Changes to a nanobody against a PIN domain-containing protein

The target was a PIN domain-containing protein from a Euryarchaeota archaeon, and the binder was a nanobody, with each chain numbered sequentially from its first residue.

Target sequence: MPTKAVLDSNVFLFGFERPRSNSHRILEKLAAGELRGVVTDRIVREVIGYLRKYYGKDLAVQFRGYILSTCDLILEADLDVRSDLVFLVGEKDAGALAAARALGLARLVSTDRDFARAPERRTPREFLVELREKPAPSDE

Starting nanobody: DVQLVESGGGLVQPGGSLRLSCAASESLSNIGVLAWYRQGPGEQRELVAVIHTILPDLYADSVKGRFTISRDNAKNMVYLLMSNLRPEDTAVYYCNRHKDQPWGQGTQVTVSS

Folding the sequences together gives this model.
């Protein structure tokens, strides 16, 4: 069974644009089936909205296909996004944390410092080190 | 910002072939996505092809099966191989990372009998 983790929108965006990043190495592992991601519908909307704006509809649709083929989708409407999670990481980010906890996942990967108060949070670099991978020189 | 310089355009007969080149000012290993665009006379700029490090190559419907995008990281180049050219492919061709980046001068392709 591949390792499973919640992946925040910034992992996809950073990895999409920067091939020497730790986020990109995570995307390579997804493509290779060495990792299975978990995303919320909010994460998908954020990623696709950005790509539509900067790269156009066709590329955004293609990347959505990549995300949906490599990740499990969890709808925030199906989660109990409790007020203590909102207080801990903010309203925007609480859904991702709720998804990790609902699935009993130990890891939520994000470059966003707003997740730093959640014990599940890993930067892409930290996550790769835990997988016994050599991280990229990038700081994230 | 990365500078991208287009070349390889010219005059070609219908059914002919050309290869366009896009030279990057920095290593392509730092650039995850590159795309070719084109703008015909009196038309808006449109996406032609995209090459990404993870995703399959993407083509506009109008060029599928005729155009091939490729990259050579060792030479720091991205290419667009255009085959079976038609008069409607006449345009200035540009390469860019995304549409908010500055556009280069482009390279003119003219398909005329």
């Amino acid at each position: 069974m591949p390792t499973k983790a919640v992946l925040d929108s910034n992992v996809f965006l950073f990895g999409f644009e920067r091939p020497r990043s730790n986020s990109h190495r995570i995307l390579e592992k997804l493509a290779a089936g060495e990792l299975r991601g978990v995303v919320t519908d909010r994460i998908v909307r954020e990623v696709i909205g950005y790509l539509r704006k900067y790269y156009g509809k066709d590329l955004a649709v293609q990347f959505r296909g990549y995300i949906l083929s490599t990740c499990d989708l969890i709808l925030e409407a199906d989660l109990d996004v409790r007020s203590d999670l909102v207080f801990l990481v903010g309203e925007k980010d609480a859904g991702a944390l709720a998804a990790a906890r609902a699935l009993g996942l130990a890891r939520l990967v994000s470059t966003d410092r707003d997740f730093a108060r959640a014990p599940e949070r890993r930067t892409p670099r930290e996550f790769l080190v835990e997988l016994r991978e050599k991280p990229a020189p990038s700081d994230e | 910002d990365v500078q991208l310089v287009e070349s390889g355009g010219g005059l070609v007969q219908p059914g002919g072939s050309l290869r366009l080149s896009c030279a990057a000012s920095e290593s392509l290993s730092n650039i995850g996505v590159l795309a070719w665009y084109r703008q015909g006379p009196g038309e808006q700029r449109e996406l032609v092809a995209v090459i990404h490090t993870i995703l399959p190559d993407l083509y506009a419907d109008s060029v599928k099966g005729r155009f091939t995008i490729s990259r050579d990281n060792a030479k720091n180049m991205v290419y667009l191989l255009m085959s079976n050219l038609r008069p409607e492919d006449t345009a200035v061709y540009y390469c860019n990372r995304h549409k908010d980046q500055p556009w280069g001068q482009g390279t003119q392709v003219t398909v005329s009998s």

No binding was measured at any point; the structures and the effects described here were all computed by a structure prediction model.

The first mutant carried N30D, in CDR1 of the nanobody. In the starting design N30 sat at the edge of the interface, only lightly in contact with target residues E17, P19 and R20. Regarding the target, the N30D variant was predicted to be a better binder than the starting design. D30 was modelled in closer contact with target R20, and the likely reason is charge, since an acidic side chain suits a basic one. The change was kept, and the next mutants were built on it.

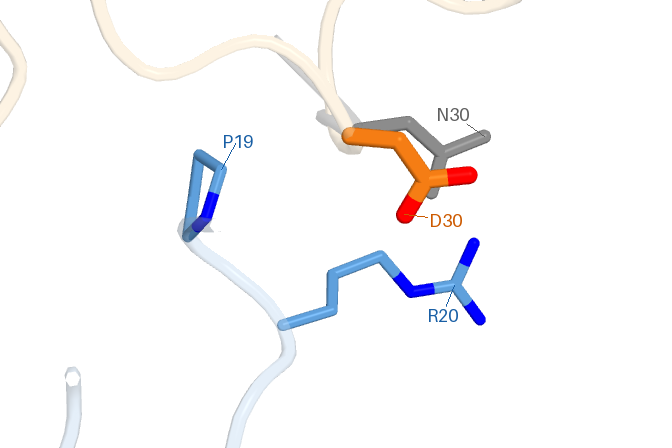
Close-up of N30D, with the old side chain in gray, the new one in orange and target residues P19 and R20 in blue. Dashes in these pictures mark polar contacts in a single prediction; only those that persist from model to model count as bonds in the text.

The next mutant combined I31L in CDR1 with V50Q and D57K in CDR2. Binder I31 had slight contact with target E17 and P19, V50 packed against target L59, and D57 just reached target Q62. Think of I31L, V50Q and D57K together as a large predicted downgrade to binding. L31 and Q50 kept the contacts of the residues they replaced, while K57 had no lasting contact with the target. A polar amide at position 50 probably suited the nonpolar L59 less well than valine, though the three changes were not separated. None was carried forward.

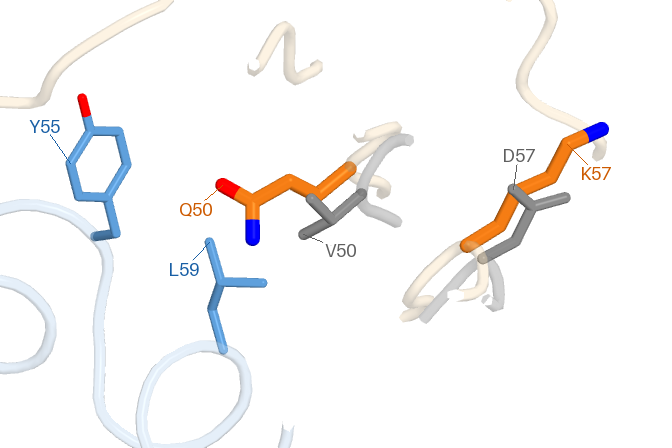
Close-up of V50Q and D57K, with target residues Y55 and L59.

S29T and I31L, neighbours in CDR1, were then made together. Binder S29 lay lightly against target P19 and R20, and I31 against target E17 and P19. Predicted affinity annotation (S29T, I31L): decline from the best design so far. Both new side chains kept the same slight contacts, so the contacts do not explain the result. The design with D30 alone remained the reference.

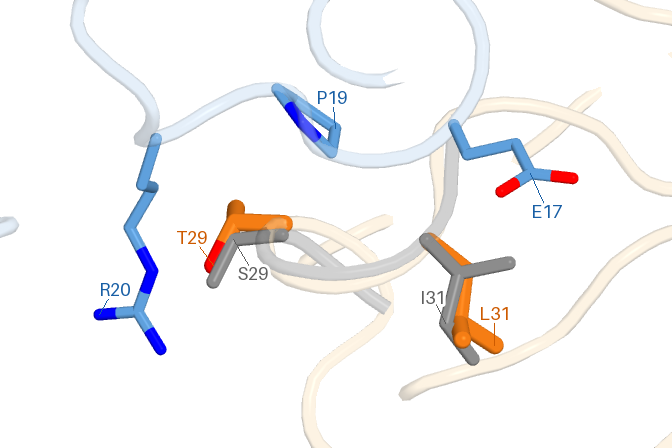
Close-up of S29T and I31L, with target residues E17, P19 and R20.

Another mutant carried I31L, V33T and L55V. Binder V33, in CDR1, packed against target F16 and Y55, while L55, in CDR2, lay against target Q62, F63 and Y66; I31 made its usual light contact with E17 and P19. It is binding to the target that was assessed for this variant, and it was predicted to bind far less strongly than the best design so far. T33 lost F16 and kept Y55, L31 lost its touch on E17, and V55 held all three of its partners. Binder I54 also gained contact with target E28. A plausible weak point was the polar hydroxyl of T33 in a largely nonpolar contact, but no single change was isolated, and all three were dropped.

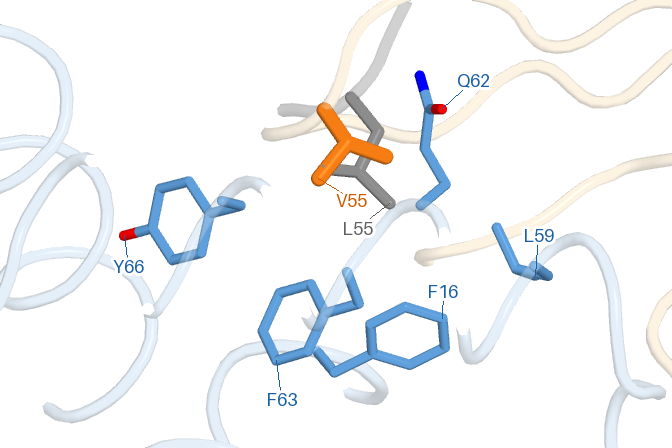
Close-up of L55V, with target residues F16, L59, Q62, F63 and Y66.

Three CDR2 residues were changed next: I54F, P56L and L58Y. Binder I54 packed against target H24, L27 and Y66, P56 made a hydrogen bond to target Q62 through its backbone, and L58 packed against target D58, L59 and Q62. Introduce I54F, P56L and L58Y and what you get is a large predicted decline in binding. The model could not place this mutant reliably, so its new contacts cannot be read. Two of the changes put bulky aromatic rings where aliphatic side chains had fitted, which may have been too much for the space. The set was discarded.

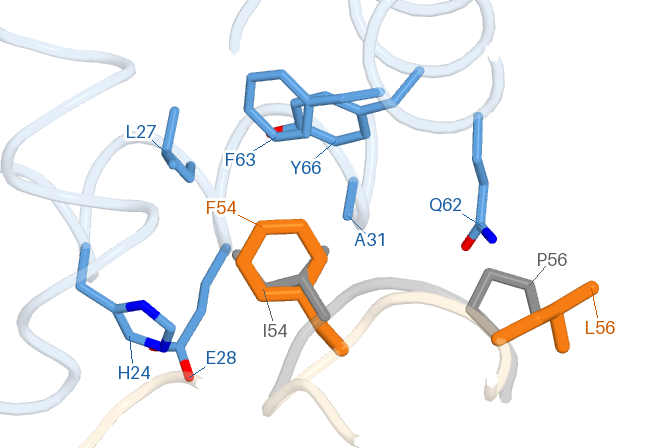
Close-up of I54F and P56L, with target residues H24, L27, E28, A31, Q62, F63 and Y66.

V33I was tested alone, adding one carbon to the binder side chain that packed against target F16 and Y55. Regarding the target, the V33I variant was predicted to be a worse binder than the best design so far. I33 kept both partners and also reached target L59, so the contacts give no reason for the decline. V33 stayed in place.

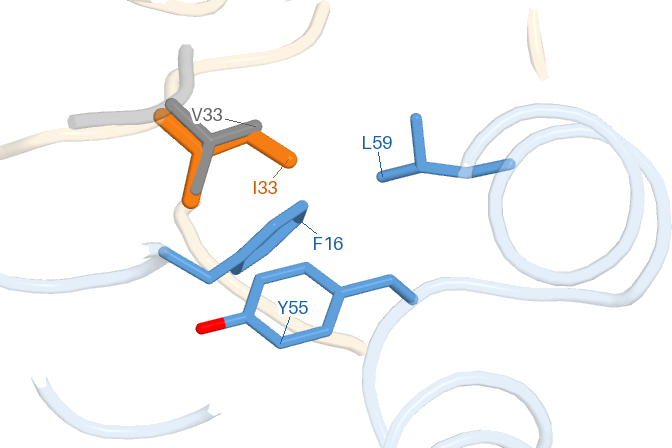
Close-up of V33I, with target residues F16, Y55 and L59.

T53S was also made alone, in CDR2. Binder T53 packed against target P19 and made a hydrogen bond to target H24. Think of T53S as a neutral edit for binding, according to the prediction. S53 kept both interactions, probably because serine retains the hydroxyl group and loses only a methyl. With nothing gained, the threonine was retained.

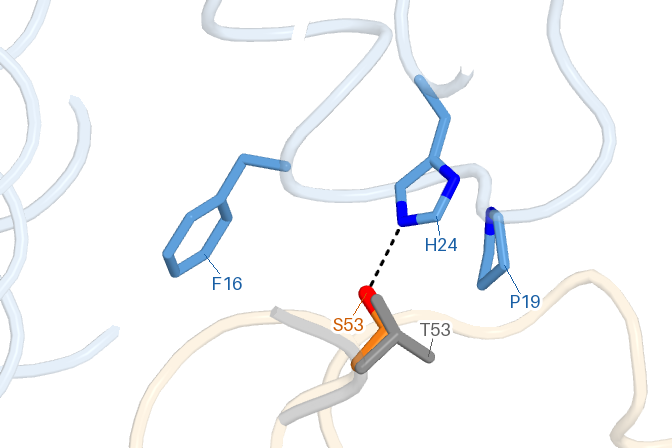
Close-up of T53S, with target residues F16, P19 and H24.

The following mutant rewrote three adjacent CDR1 residues with D30T, I31T and G32N. Binder D30 packed against target R20, I31 had light contact with E17 and P19, and G32 shared a backbone-to-backbone hydrogen bond with target E17. Predicted affinity annotation (D30T, I31T, G32N): a steep decline from the best design so far. This happened although N32 gained much, with side-chain hydrogen bonds to the backbone of target G15 and F16, another hydrogen bond to H24, and packing against F16, E17 and P19. Binder K99 also formed a salt bridge with target E17, a hydrogen bond to Y50 and contact with Y55. Against this, binder T53 lost P19, H98 lost Y54, and K99 lost its backbone hydrogen bond with Y54. A side chain in place of glycine may have disturbed the surrounding fit, but the contact list alone does not settle it. The three changes were not adopted.

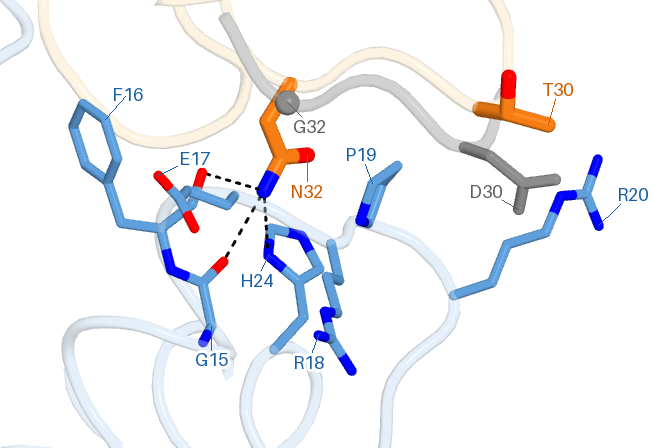
Close-up of G32N and D30T, with target residues G15, F16, E17, R18, P19, R20 and H24.

H52L, in CDR2, was a single change. The side chain of binder H52 made a hydrogen bond to the backbone of target F16 and also packed against that residue. It is binding to the target that was assessed for the H52L variant, which was predicted to bind far less strongly than the best design so far. L52 packed against F16 and L59 without the hydrogen bond. Nearby, binder V50 lost L59, T53 lost its hydrogen bond to H24, and I54 lost its packing on H24. A wholly nonpolar side chain seems to have suited this position poorly. H52 was retained.

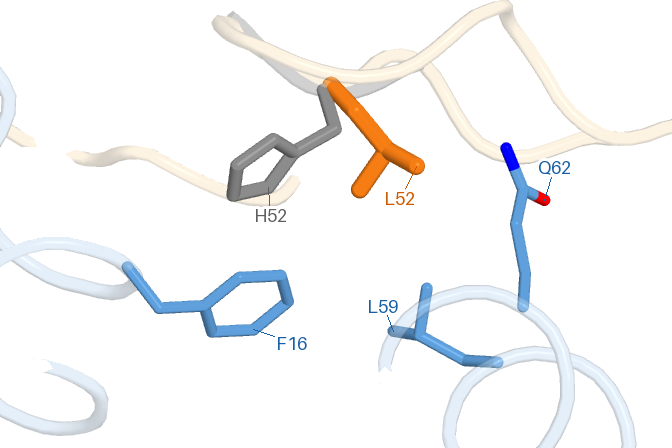
Close-up of H52L, with target residues F16, L59 and Q62.

G32Q, L55M and D57S came together in the next mutant. Binder G32 held the backbone hydrogen bond with target E17, L55 packed against target Q62, F63 and Y66, and D57 lightly met Q62. Introduce G32Q, L55M and D57S and what you get is a large predicted decline in binding. The modelled placement was too uncertain to show what the new residues touched. A long side chain at a glycine position is one possible cause, but the changes were not tested apart. None was kept.

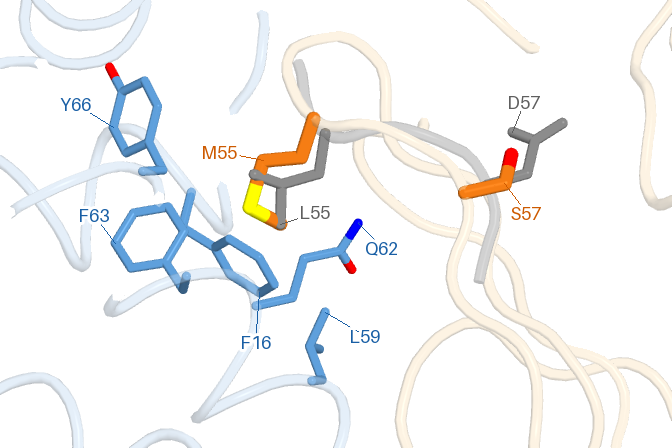
Close-up of L55M and D57S, with target residues F16, L59, Q62, F63 and Y66.

I54L in CDR2 was then combined with H98N and D100N in CDR3. Binder I54 packed against target H24, L27 and Y66, H98 against target Y54 and Y55, and D100 against Y54. Regarding the target, this variant was predicted to be a better binder than the best design so far. L54 exchanged H24 for E28 while keeping L27 and Y66, N98 packed against Y55 and made a hydrogen bond to it, and N100 stayed on Y54. Binder V33 gained L59, while T53 lost its hydrogen bond to H24. The polar amide of N98 probably suited the tyrosine it faced, though the gain cannot be assigned to one change. All three joined D30 in the best design so far.

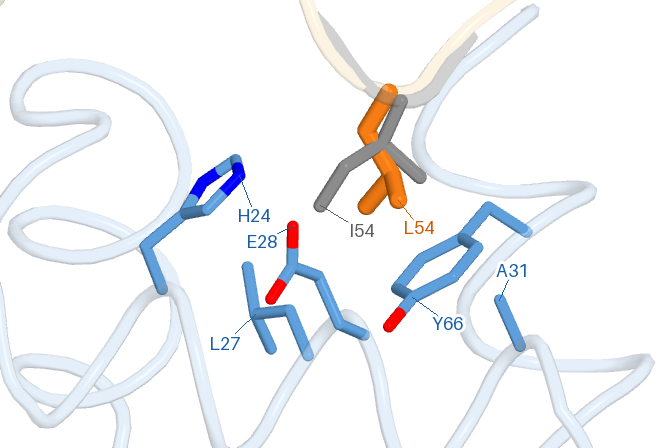
Close-up of I54L, with target residues H24, L27, E28, A31 and Y66.

On this new background came D30S, L54F and L58P. Binder D30 now packed against target R18 and R20, with a side-chain hydrogen bond to the backbone of R20; L54 packed against L27, E28 and Y66, and L58 against D58, L59 and Q62. Think of D30S, L54F and L58P together as a large predicted downgrade to binding. No trustworthy arrangement emerged from the model, so the replacements' contacts are unknown. The set removed a negative charge that had faced two arginines, which may have contributed. It was not carried forward.

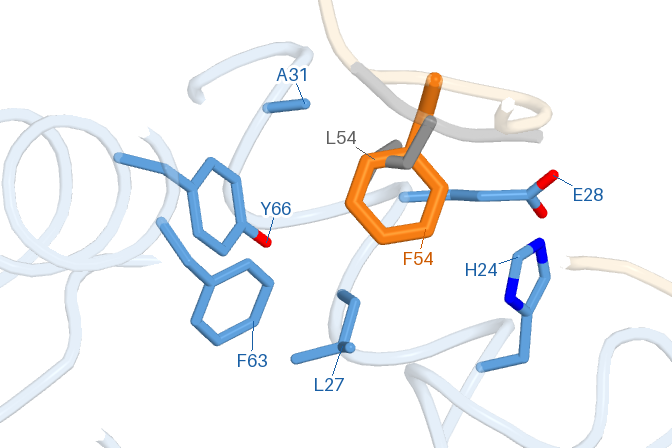
Close-up of L54F, with target residues H24, L27, E28, A31, F63 and Y66.

S29G, I31A and G32R again altered CDR1. Binder S29 made a hydrogen bond to target R20, I31 lightly met E17 and P19, and G32 kept its backbone hydrogen bond with E17. Predicted affinity annotation (S29G, I31A, G32R): a steep decline from the best design so far. Here too the predicted pose was unreliable. The large arginine side chain in place of glycine may have been hard to accommodate, but its part was not isolated. The three original residues stayed.

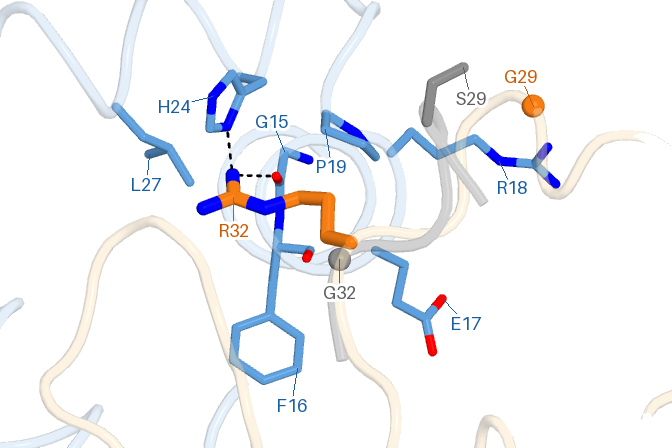
Close-up of G32R and S29G, with target residues G15, F16, E17, R18, P19, H24 and L27.

The next mutant joined V50R in CDR2 to N98F and K99R in CDR3. Binder V50 packed against target L59, N98 packed against and hydrogen-bonded to Y55, and K99 packed on Y54 while sharing a backbone-to-backbone hydrogen bond with it. It is binding to the target that was assessed for this variant, and it was predicted to bind less strongly than the best design so far. R50 still packed on L59, F98 kept Y55 without the hydrogen bond, and R99 kept the backbone bond but packed on Y55 instead of Y54. Binder L58 lost L59 and Q62, and N100 lost Y54. Phenylalanine cannot replace the hydrogen bond of asparagine, which may be part of the reason. All three changes were set aside.

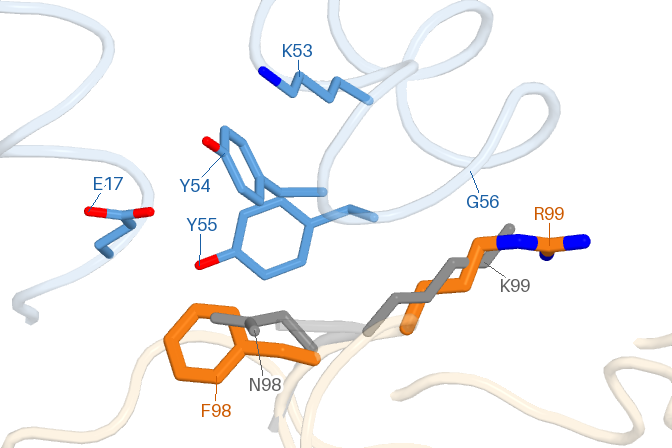
Close-up of K99R and N98F, with target residues E17, K53, Y54, Y55 and G56.

S29P, I31F and V50L were made together. Binder S29 made its hydrogen bond to target R20, I31 had slight contact with E17 and P19, and V50 packed against L59. Introduce S29P, I31F and V50L and what you get is a large predicted decline in binding. P29 packed on R20 without the hydrogen bond, F31 added only a light touch on R18, and L50 stayed on L59. Binder D30 gained a salt bridge with R20 but lost R18 and its hydrogen bond to the backbone of R20, and V33 lost L59. The loss of the serine hydroxyl may have mattered, though the changes were not separated. None was retained.

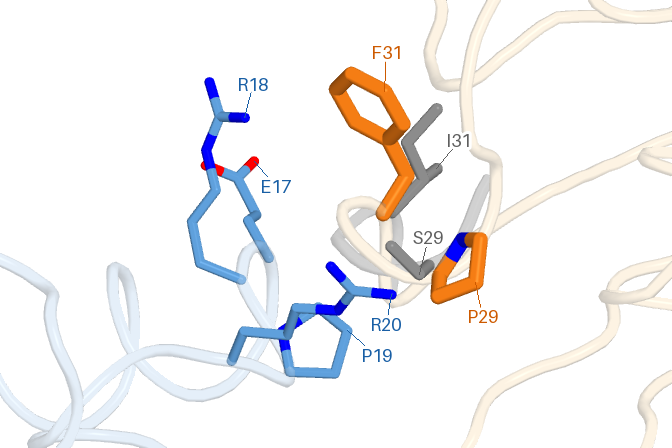
Close-up of S29P and I31F, with target residues E17, R18, P19 and R20.

Another mutant paired V33I with H52T. Binder V33 now packed against target F16, Y55 and L59, and H52 still packed on F16 and hydrogen-bonded to its backbone. Regarding the target, the V33I, H52T variant was predicted to be a better binder than the best design so far. I33 kept all three partners, while T52 kept the packing on F16 but lost the hydrogen bond. Binder L54 and L55 both gained contact with F16, and L54 gave up E28. The smaller threonine may have left room for these leucines. V33I alone had been predicted to weaken binding on the earlier background, so its share here is unclear. Both changes were kept.

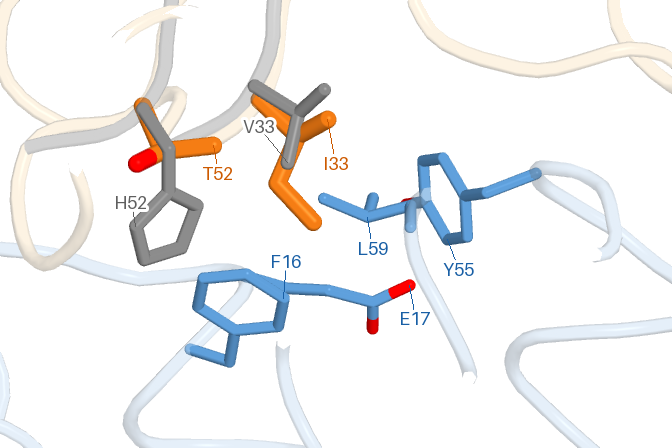
Close-up of V33I and H52T, with target residues F16, E17, Y55 and L59.

This last mutant was the best design overall, predicted to bind far better than the start, with a confidently modelled interface. It carried N30D, V33I, H52T, I54L, H98N and D100N.

Final nanobody: DVQLVESGGGLVQPGGSLRLSCAASESLSDIGILAWYRQGPGEQRELVAVITTLLPDLYADSVKGRFTISRDNAKNMVYLLMSNLRPEDTAVYYCNRNKNQPWGQGTQVTVSS

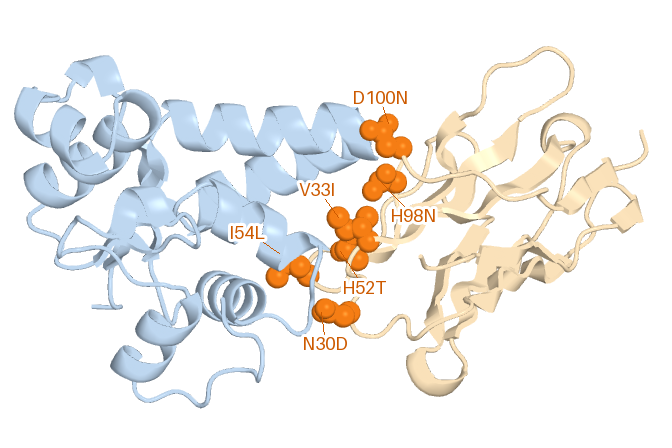
The whole final complex, with the target in pale blue, the binder in pale orange and the side chains that differ from the start shown as orange spheres.

Taken together, the predictions favor a binder that places aliphatic side chains on the nonpolar and aromatic surface formed by target F16, L27, L59, F63 and Y66. In this nanobody that work fell to positions 33, 50, 54, 55 and 58. Leucine served well at 54, whereas phenylalanine there appeared only in mutants that failed badly in the predictions, always with other changes. Valine at 50 and leucine at 55 and 58 were never improved upon, although their replacements were never tested alone. Isoleucine at 33 is favored only alongside threonine at 52, where leucine was strongly disfavored.

Near target R18 and R20, the predictions favor an acidic residue at position 30, the clearest lesson because N30D was tested alone. Glycine at 32 is best left as it is: asparagine, glutamine and arginine there all came in mutants predicted to be far worse, even when new contacts appeared. Changes at 29 and 31 also brought no gain, but always in company. A small hydroxyl residue is enough at 53, where serine and threonine were predicted to be equivalent. Beside target Y54 and Y55, asparagine at 98 and 100 is favored as part of a successful set, and phenylalanine at 98 is not. What to avoid, then, is bulk at glycine 32, aromatic rings at 54, and the assumption that more contacts mean stronger predicted binding.